The target was an ADP-ribosyl-(dinitrogen reductase) hydrolase from Pseudomonadota, or possibly one domain of it, and the binder was a nanobody of 114 residues.

Target sequence: MAIIISPGIAKKLAEKHGVRPEEVGQCFANRTGKYLLDTRAKHLTNPITRWFISETDQGRKLKVAFIPEGGDTFIRSAFEPDTNEISIYSKYGT

Starting nanobody: QVQLQESGGGLVQAGGSLRLSCAASGSISSISGMGWYRQAPGKQREFVAISVGRFTSYAGSVKGRFTISRDNAKNTVYLQMNSLEPEDTAVYYCNVALDDTDYWGQGTQVTVSA

This is the structural model for those sequences.
Amino acid sequence: MAIIISPGIAKKLAEKHGVRPEEVGQCFANRTGKYLLDTRAKHLTNPITRWFISETDQGRKLKVAFIPEGGDTFIRSAFEPDTNEISIYSKYGT
Amino acid sequence: QVQLQESGGGLVQAGGSLRLSCAASGSISSISGMGWYRQAPGKQREFVAISVGRFTSYAGSVKGRFTISRDNAKNTVYLQMNSLEPEDTAVYYCNVALDDTDYWGQGTQVTVSA
């Protein structure tokens, strides 16, 4: 079981969001809530994307999105969530 | 350890209707979502519809023609397909999303003739 971050995704995380791959791993390790399904019409994938909100070891709050496949975890994105996303996760993911 | 049983496929003329069913059994107490995907010959499997709690979502190509519904007491999801078109021809797969695992049915063929 591995967390997979493609070179293209890693570049986007760094350049657009200032997120390092180690922070993604920390969010999985520190997760206390559930995985939610991303049902937004423009974000539908095969299989459907999961997401959650967790914290890095330094307390940075990140929304992490991934696709599970073959026992591995393929990262789609990771960035600081807005207040709406935090509210949704608090209601459905905790 | 989730088993899925699909039914309801078949051959239908354009403009017709079909209703697909998929029942889930086994270790099903934590099902997050139930839905439908389809795969036409020579194409990748694509999303059709999903039901998660009280929320539903549809692929743009089927919105307004297909309706997903769910009977949680029976752990069964349905896809009502109306105004079928030849481009809806595909194998339709039931999907159950359970935490970080996906389960898939064996598929049921839907063929829409002109």
């Amino acid at each position: 079981m591995a967390i997979i971050i493609s070179p293209g995704i890693a570049k986007k995380l760094a350049e657009k969001h200032g997120v390092r791959p180690e922070e993604v791993g920390q969010c999985f390790a520190n997760r206390t809530g559930k995985y939610l399904l991303d049902t937004r019409a423009k974000h539908l994938t095969n299989p459907i994307t999961r997401w959650f909100i967790s914290e890095t070891d330094q307390g940075r709050k990140l929304k992490v999105a991934f696709i599970p496949e073959g026992g591995d975890t393929f990262i789609r994105s990771a960035f600081e969530p807005d207040t709406n996303e935090i509210s949704i996760y608090s209601k459905y993911g905790t | 350890q989730v088993q899925l049983q699909e039914s309801g496929g078949g051959l239908v003329q354009a403009g017709g209707s079909l209703r697909l069913s998929c029942a889930a059994s086994g270790s099903i107490s934590s099902i997050s979502g139930m839905g439908w995907y389809r795969q036409a010959p020579g194409k990748q499997r694509e999303f059709v519809a999903i039901s998660v709690g009280r929320f539903t979502s549809y692929a743009g190509s089927v919105k307004g023609r297909f309706t997903i519904s769910r009977d949680n007491a029976k752990n069964t999801v349905y896809l009502q397909m109306n105004s079928l078109e030849p481009e809806d021809t595909a194998v339709y797969y039931c999907n159950v999303a359970l935490d970080d695992t996906d389960y898939w049915g064996q598929g049921t063929q839907v063929t829409v003739s002109a």

The site lay mainly along target loop residues between Lys34 and Ile48, with Arg50 on a strand. Nanobody residues are numbered sequentially here, without an antibody scheme. All structures and binding effects, however plausible, were computed rather than measured. Each mutant was built on the best design so far, the baseline, and compared with it.

## Phe55Ile

Binder Phe55, in CDR2, had no steady contact with the target. The complex bearing Phe55Ile was predicted to be tighter, and it became the baseline. Isoleucine packed against target Thr39, probably because its compact, branched shape fitted where the ring had not.

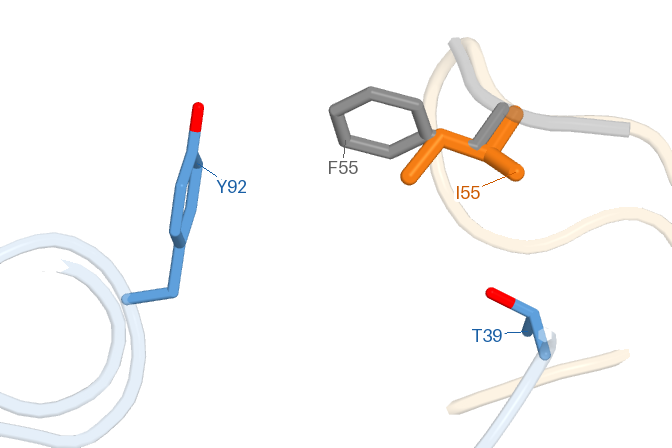
Phe55Ile beside target Thr39 and Tyr92, with the old side chain gray, the new one orange and target residues blue. These views use one predicted model apiece and draw its polar contacts as dashes; a bond that most other predictions lack is treated as absent in the text.

## Ser32Phe

Binder Ser32, in CDR1, rested against target Leu37. All told, the Ser32Phe variant was expected to bind more weakly, and it was dropped. The ring found no lasting partner, and binder Ser57 lost its packing on target Thr39. Phenylalanine may have been too bulky to settle there.

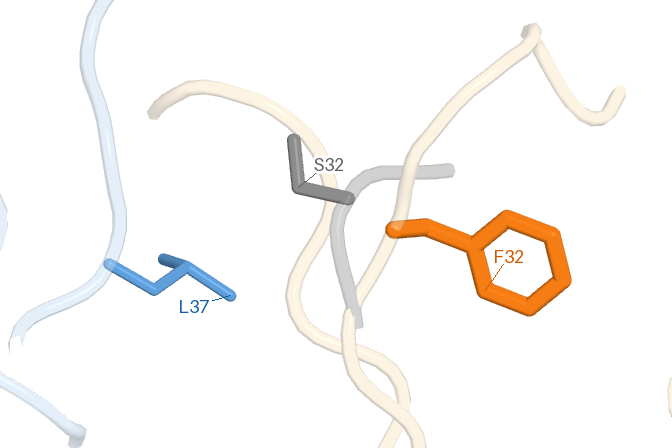
Ser32Phe near target Leu37.

## Ser32Arg + Ile50His + Tyr58Glu + Asp102Ala

Binder Ser32 touched target Leu37, Ile50 met target Ile48, and Tyr58 grazed target Leu44. Binder Asp102 lay against target Pro47 and formed a salt bridge with target Arg50. Together, the changes greatly weakened predicted binding and were discarded. No reliable pose emerged. Losing the salt bridge was one possible cause, but no change was isolated.

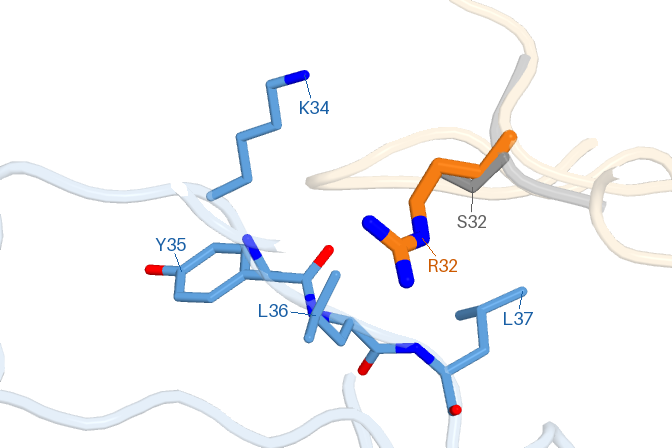
Ser32Arg near target Lys34, Tyr35, Leu36 and Leu37, with the mutant laid onto the baseline pose.

## Ile55Thr

Binder Ile55 packed on target Thr39. When Ile55Thr was introduced, the computed verdict was a large impairment, so isoleucine stayed. The pose shifted, and target Thr39 kept only a faint contact with the threonine while losing its packing with binder Ser57. Both isoleucine and threonine are branched, so the longer, nonpolar side chain probably mattered.

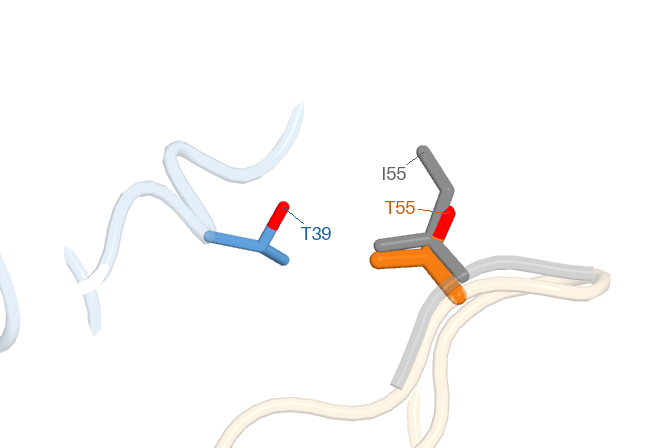
Ile55Thr beside target Thr39.

## Asp102Phe

Binder Asp102, in CDR3, paired with target Arg50 and touched target Pro47. Asp102Phe left the nanobody a much weaker binder in the model and was rejected. The mutant could not be placed with confidence, suggesting that a ring was no substitute for the negative charge facing the arginine.

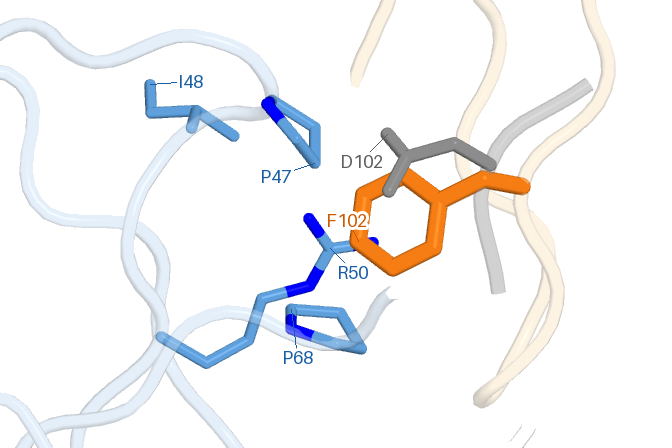
Asp102Phe near target Pro47, Ile48, Arg50 and Pro68, with the mutant laid onto the baseline pose.

## Ser57Ile

Binder Ser57, in CDR2, packed on target Thr39 and hydrogen-bonded to its backbone. The predicted effect of Ser57Ile on affinity was strongly detrimental, and serine was retained. No dependable pose was found. Isoleucine adds bulk and lacks a hydroxyl, and either could have disturbed this close approach to the target's main chain.

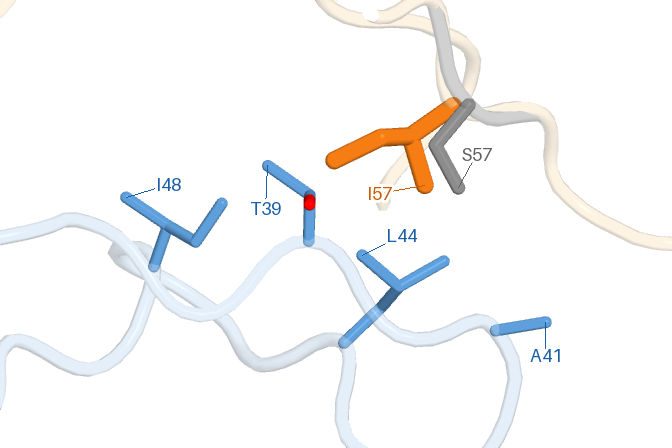
Ser57Ile near target Thr39, Ala41, Leu44 and Ile48, with the mutant laid onto the baseline pose.

## Asp102Tyr

Binder Asp102 still held target Arg50 and Pro47. The modelled complex bearing Asp102Tyr was far looser than the baseline and was set aside. Its pose was uncertain. Tyrosine can form hydrogen bonds but is large and neutral, which again pointed to a need for a small acidic residue.

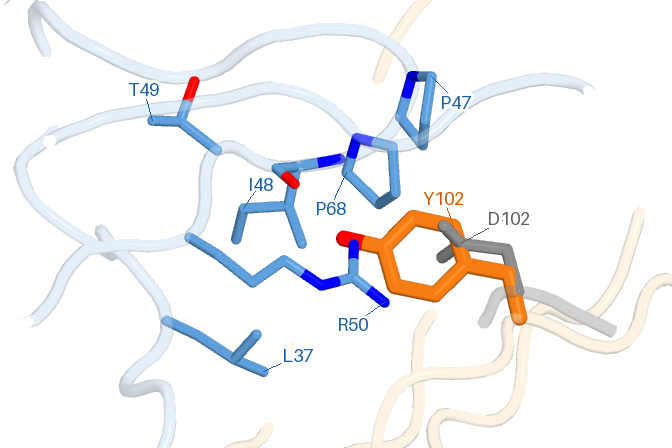
Asp102Tyr near target Pro47, Ile48 and Arg50, with the mutant laid onto the baseline pose.

## Ser32Thr + Gly33Ser + Ile50Thr + Tyr58Arg

Binder Ser32 and, faintly, Gly33 touched target Leu37, while binder Ile50 met target Ile48 and Tyr58 brushed target Leu44. Overall, this variant was predicted to bind far more weakly and was not kept. It had no convincing pose. Threonine at position 50 may have weakened a hydrophobic contact, though any of the changes could have been responsible.

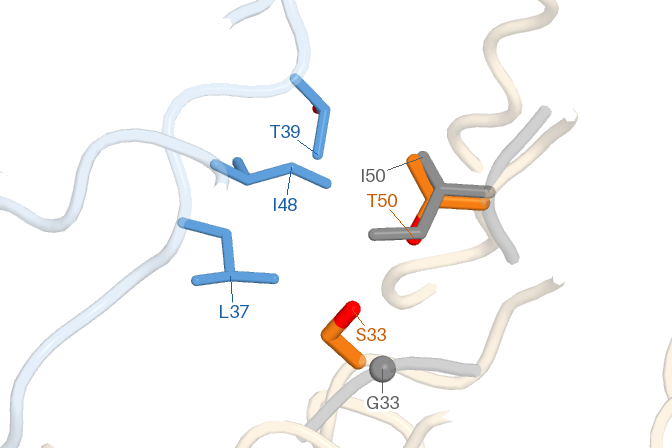
Ile50Thr and Gly33Ser near target Leu37, Thr39 and Ile48.

## Asp99Gly

Binder Asp99, in CDR3, packed on target Tyr35, and its backbone hydrogen-bonded to target Arg50. Asp99Gly strengthened computed binding and entered the baseline. The backbone bond survived, while the Tyr35 contact disappeared. Binder Tyr37 gained packing on target Pro47, and binder Ser32 eased away from target Leu37. Glycine may have let the loop settle more comfortably, or removed a poorly placed charge.

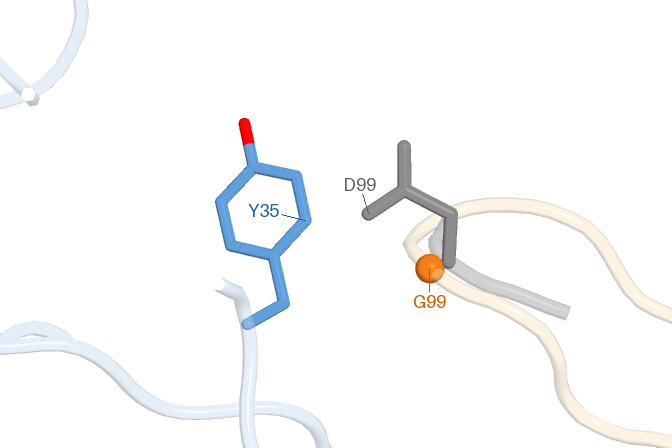
Asp99Gly beside target Tyr35.

## Asp100Phe

Binder Asp100 lay against target Tyr35 and Phe66. With Asp100Phe, the predicted verdict was severe impairment, and aspartate stayed. The ring kept both contacts and added target Met1 and Pro68. Binder Ser32 regained target Leu37, while binder Tyr37 lost target Pro47. The contacts did not readily explain the outcome: broader packing brought no benefit.

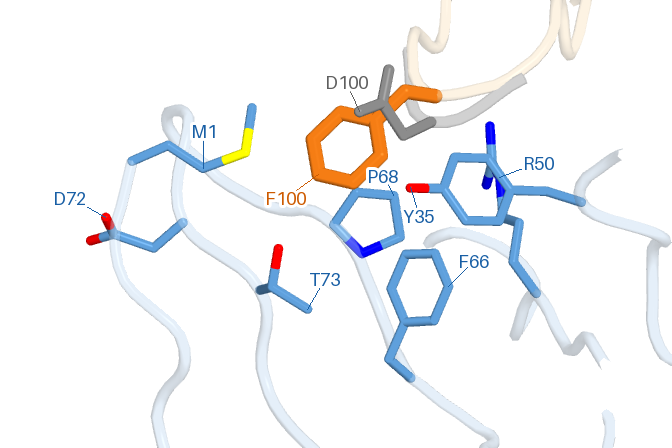
Asp100Phe among target Met1, Tyr35, Arg50, Phe66 and Pro68.

## Ala97Asn

Binder Ala97, in CDR3, packed on target Leu37. Ala97Asn was expected to make a far weaker binder and was rejected. No trustworthy pose remained, probably because a larger, polar amide suited the leucine less well than a methyl group.

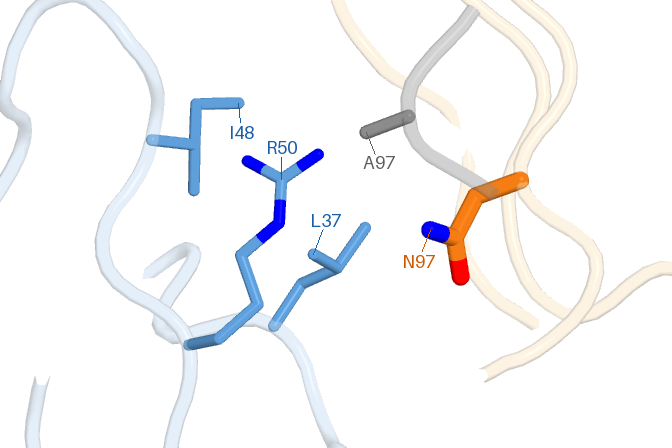
Ala97Asn near target Leu37, Ile48 and Arg50.

## Ala97Gln

The methyl group of binder Ala97 still faced target Leu37. The computed effect of Ala97Gln on affinity was also strongly detrimental, so alanine remained. The pose was again unresolved. A longer, more flexible amide did not help, consistent with a cramped, nonpolar space.

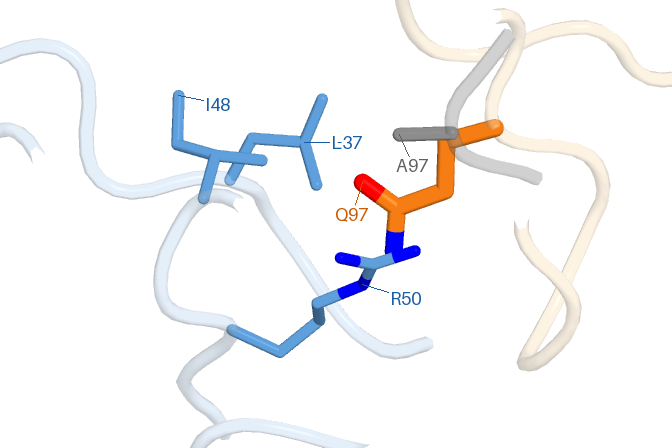
Ala97Gln near target Leu37, Ile48 and Arg50, with the mutant laid onto the baseline pose.

## Leu98Phe

Binder Leu98, in CDR3, only skimmed target Arg50. The complex bearing Leu98Phe was predicted to be looser, and the change was dropped. Phenylalanine stayed equally peripheral, while binder Ser57 gained packing on target Leu44. Neither observation explained the decline.

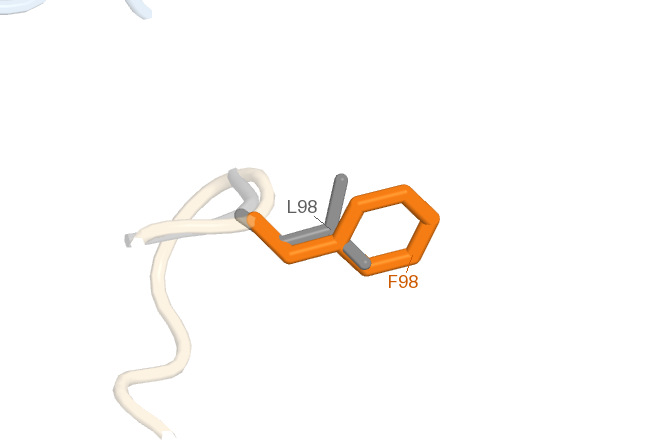
Leu98Phe, with no target residue close enough to be drawn.

## Leu98Gln

Binder Leu98 retained its marginal contact with target Arg50. On balance, the Leu98Gln variant was expected to bind more strongly, and it became the baseline. Glutamine hardly reached Arg50 either, and binder Asp100 lost its packing on target Phe66. Contacts did not account for the gain; perhaps this position suited a polar residue better than leucine or phenylalanine.

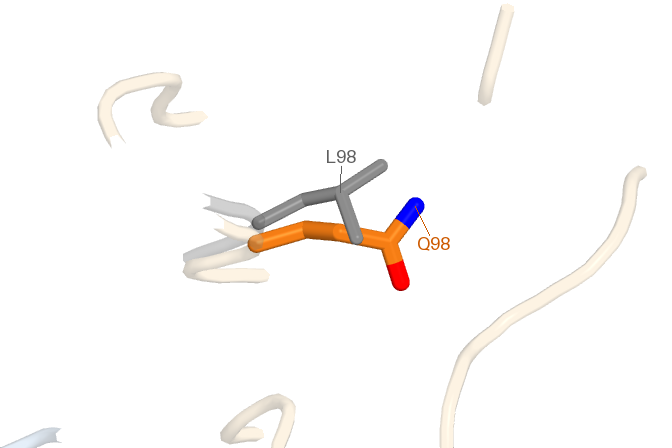
Leu98Gln, with no target residue close enough to be drawn.

## Ala97Asn alongside Gln98

Ala97Asn was tried on the new baseline, where binder Ala97 still packed on target Leu37. It sharply weakened predicted binding and was discarded again. No reliable pose appeared, so the polar neighbor had apparently not made the amide easier to accommodate.

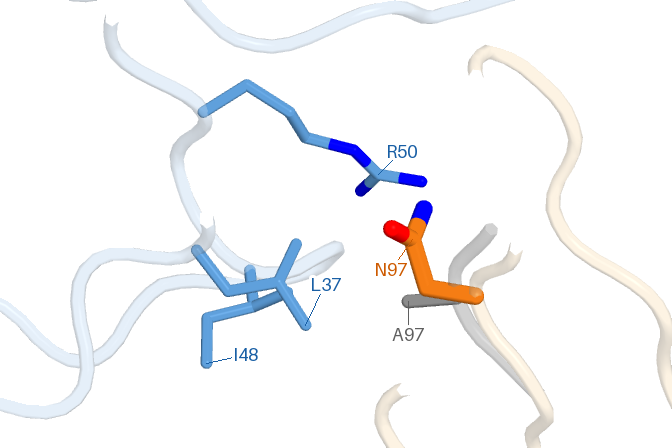
Ala97Asn near target Leu37, Ile48 and Arg50, with the mutant laid onto the baseline pose.

## Ser32Lys + Ile50Leu + Tyr58Leu + Gly99Arg

Binder Ser32 and Tyr58 grazed target Leu37 and Leu44, respectively. Binder Ile50 packed on target Ile48, and the backbone of binder Gly99 bonded to target Arg50. The modelled verdict on these changes was major impairment, and none was kept. The mutant could not be positioned reliably. Added positive charge near target Arg50 might have contributed, but the effects could not be separated.

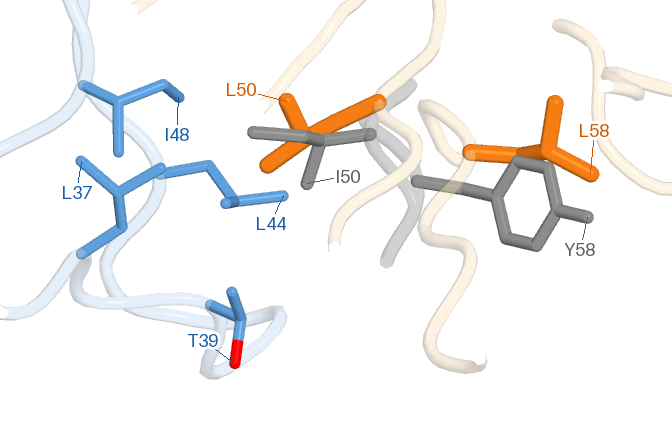
Ile50Leu and Tyr58Leu near target Leu37, Thr39, Leu44 and Ile48.

## Ser57Met

Binder Ser57 hydrogen-bonded to the backbone of target Thr39 and packed on target Thr39 and Leu44. Ser57Met left a much weaker predicted binder and was rejected. The nanobody adopted a different pose, with methionine against target Ile3, Ile5, Pro21, Val24 and Gly25. As with isoleucine, a larger side chain without a hydroxyl seemed incompatible with the original fit.

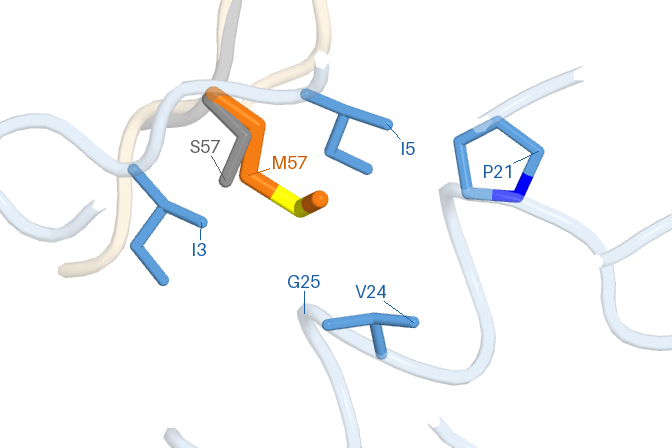
Ser57Met near target Ile3, Ile5, Pro21, Val24 and Gly25, with the old binder laid onto the new pose.

## Ser29Asp + Ile31Val + Gly53Leu + Ser57Thr

Binder Ser29 and Gly53 had no steady target contacts, and binder Ile31 touched target Lys34 and Leu36. Binder Ser57 bonded to the backbone of target Thr39 and packed there and on target Leu44. The predicted effect of the combination on affinity was beneficial, and it became the baseline.

Binder Asp29 made no steady contact, but Val31 packed on target Leu36 and Tyr92, and Leu53 also reached that tyrosine. Binder Thr57 kept the hydrogen bond and packed on target Ala41 and Leu44. Binder Ile50 gained target Thr39, and Asp100 regained target Phe66. Binder Tyr37 lost target Pro47 and its bond to the backbone of target Ile48, while binder Arg45 lost packing on target Asn46. The new hydrophobic contacts may have outweighed these losses, although no single change could be credited.

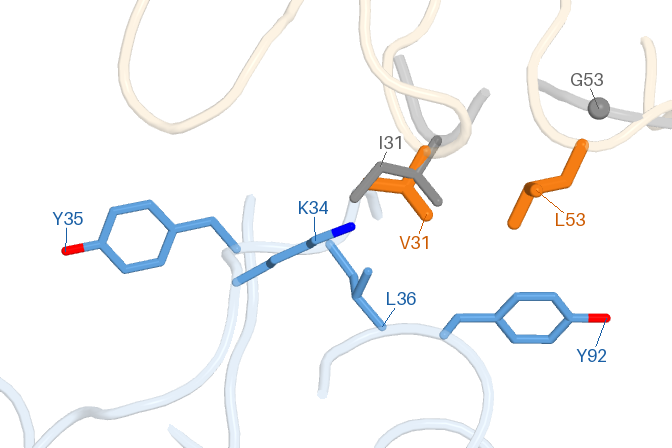
Ile31Val and Gly53Leu near target Lys34, Tyr35, Leu36 and Tyr92.

## What the target wanted

The best design carried Ser29Asp + Ile31Val + Gly53Leu + Phe55Ile + Ser57Thr + Leu98Gln + Asp99Gly. It was predicted to bind far better than the starting nanobody, with a confidently modelled interface.

Final sequence: QVQLQESGGGLVQAGGSLRLSCAASGSIDSVSGMGWYRQAPGKQREFVAISVLRITTYAGSVKGRFTISRDNAKNTVYLQMNSLEPEDTAVYYCNVAQGDTDYWGQGTQVTVSA

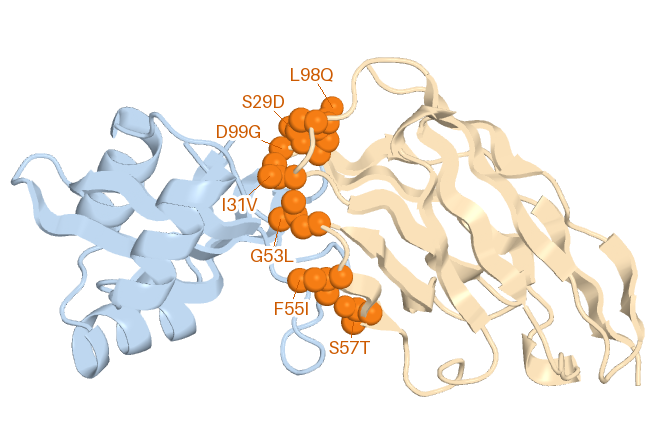
The whole final complex, with the target pale blue, the binder pale orange and side chains that differ from the start as orange spheres.

The predictions favored binder Asp102 for its salt bridge with target Arg50, supported by backbone hydrogen bonds from binder Gly99 and Thr101. They favored a small nonpolar residue at binder position 97, against target Leu37, and a small hydroxyl-bearing one at 57, by the backbone of target Thr39. Isoleucine was preferred at binder position 55, glutamine at 98, and aspartate over phenylalanine at 100.

Binder Val31 and Leu53 covered target Tyr92, Ile50 and Val52 met target Thr39, and framework residues Tyr37, Arg45 and Phe47 held target Asn46 and Leu44, though none was tested alone. The predictions disfavored aromatic replacements at binder positions 32, 98, 100 and 102, amides at 97, threonine at 55 and larger hydrophobic residues at 57. Added bulk was poorly rewarded wherever it replaced a small residue that already fitted.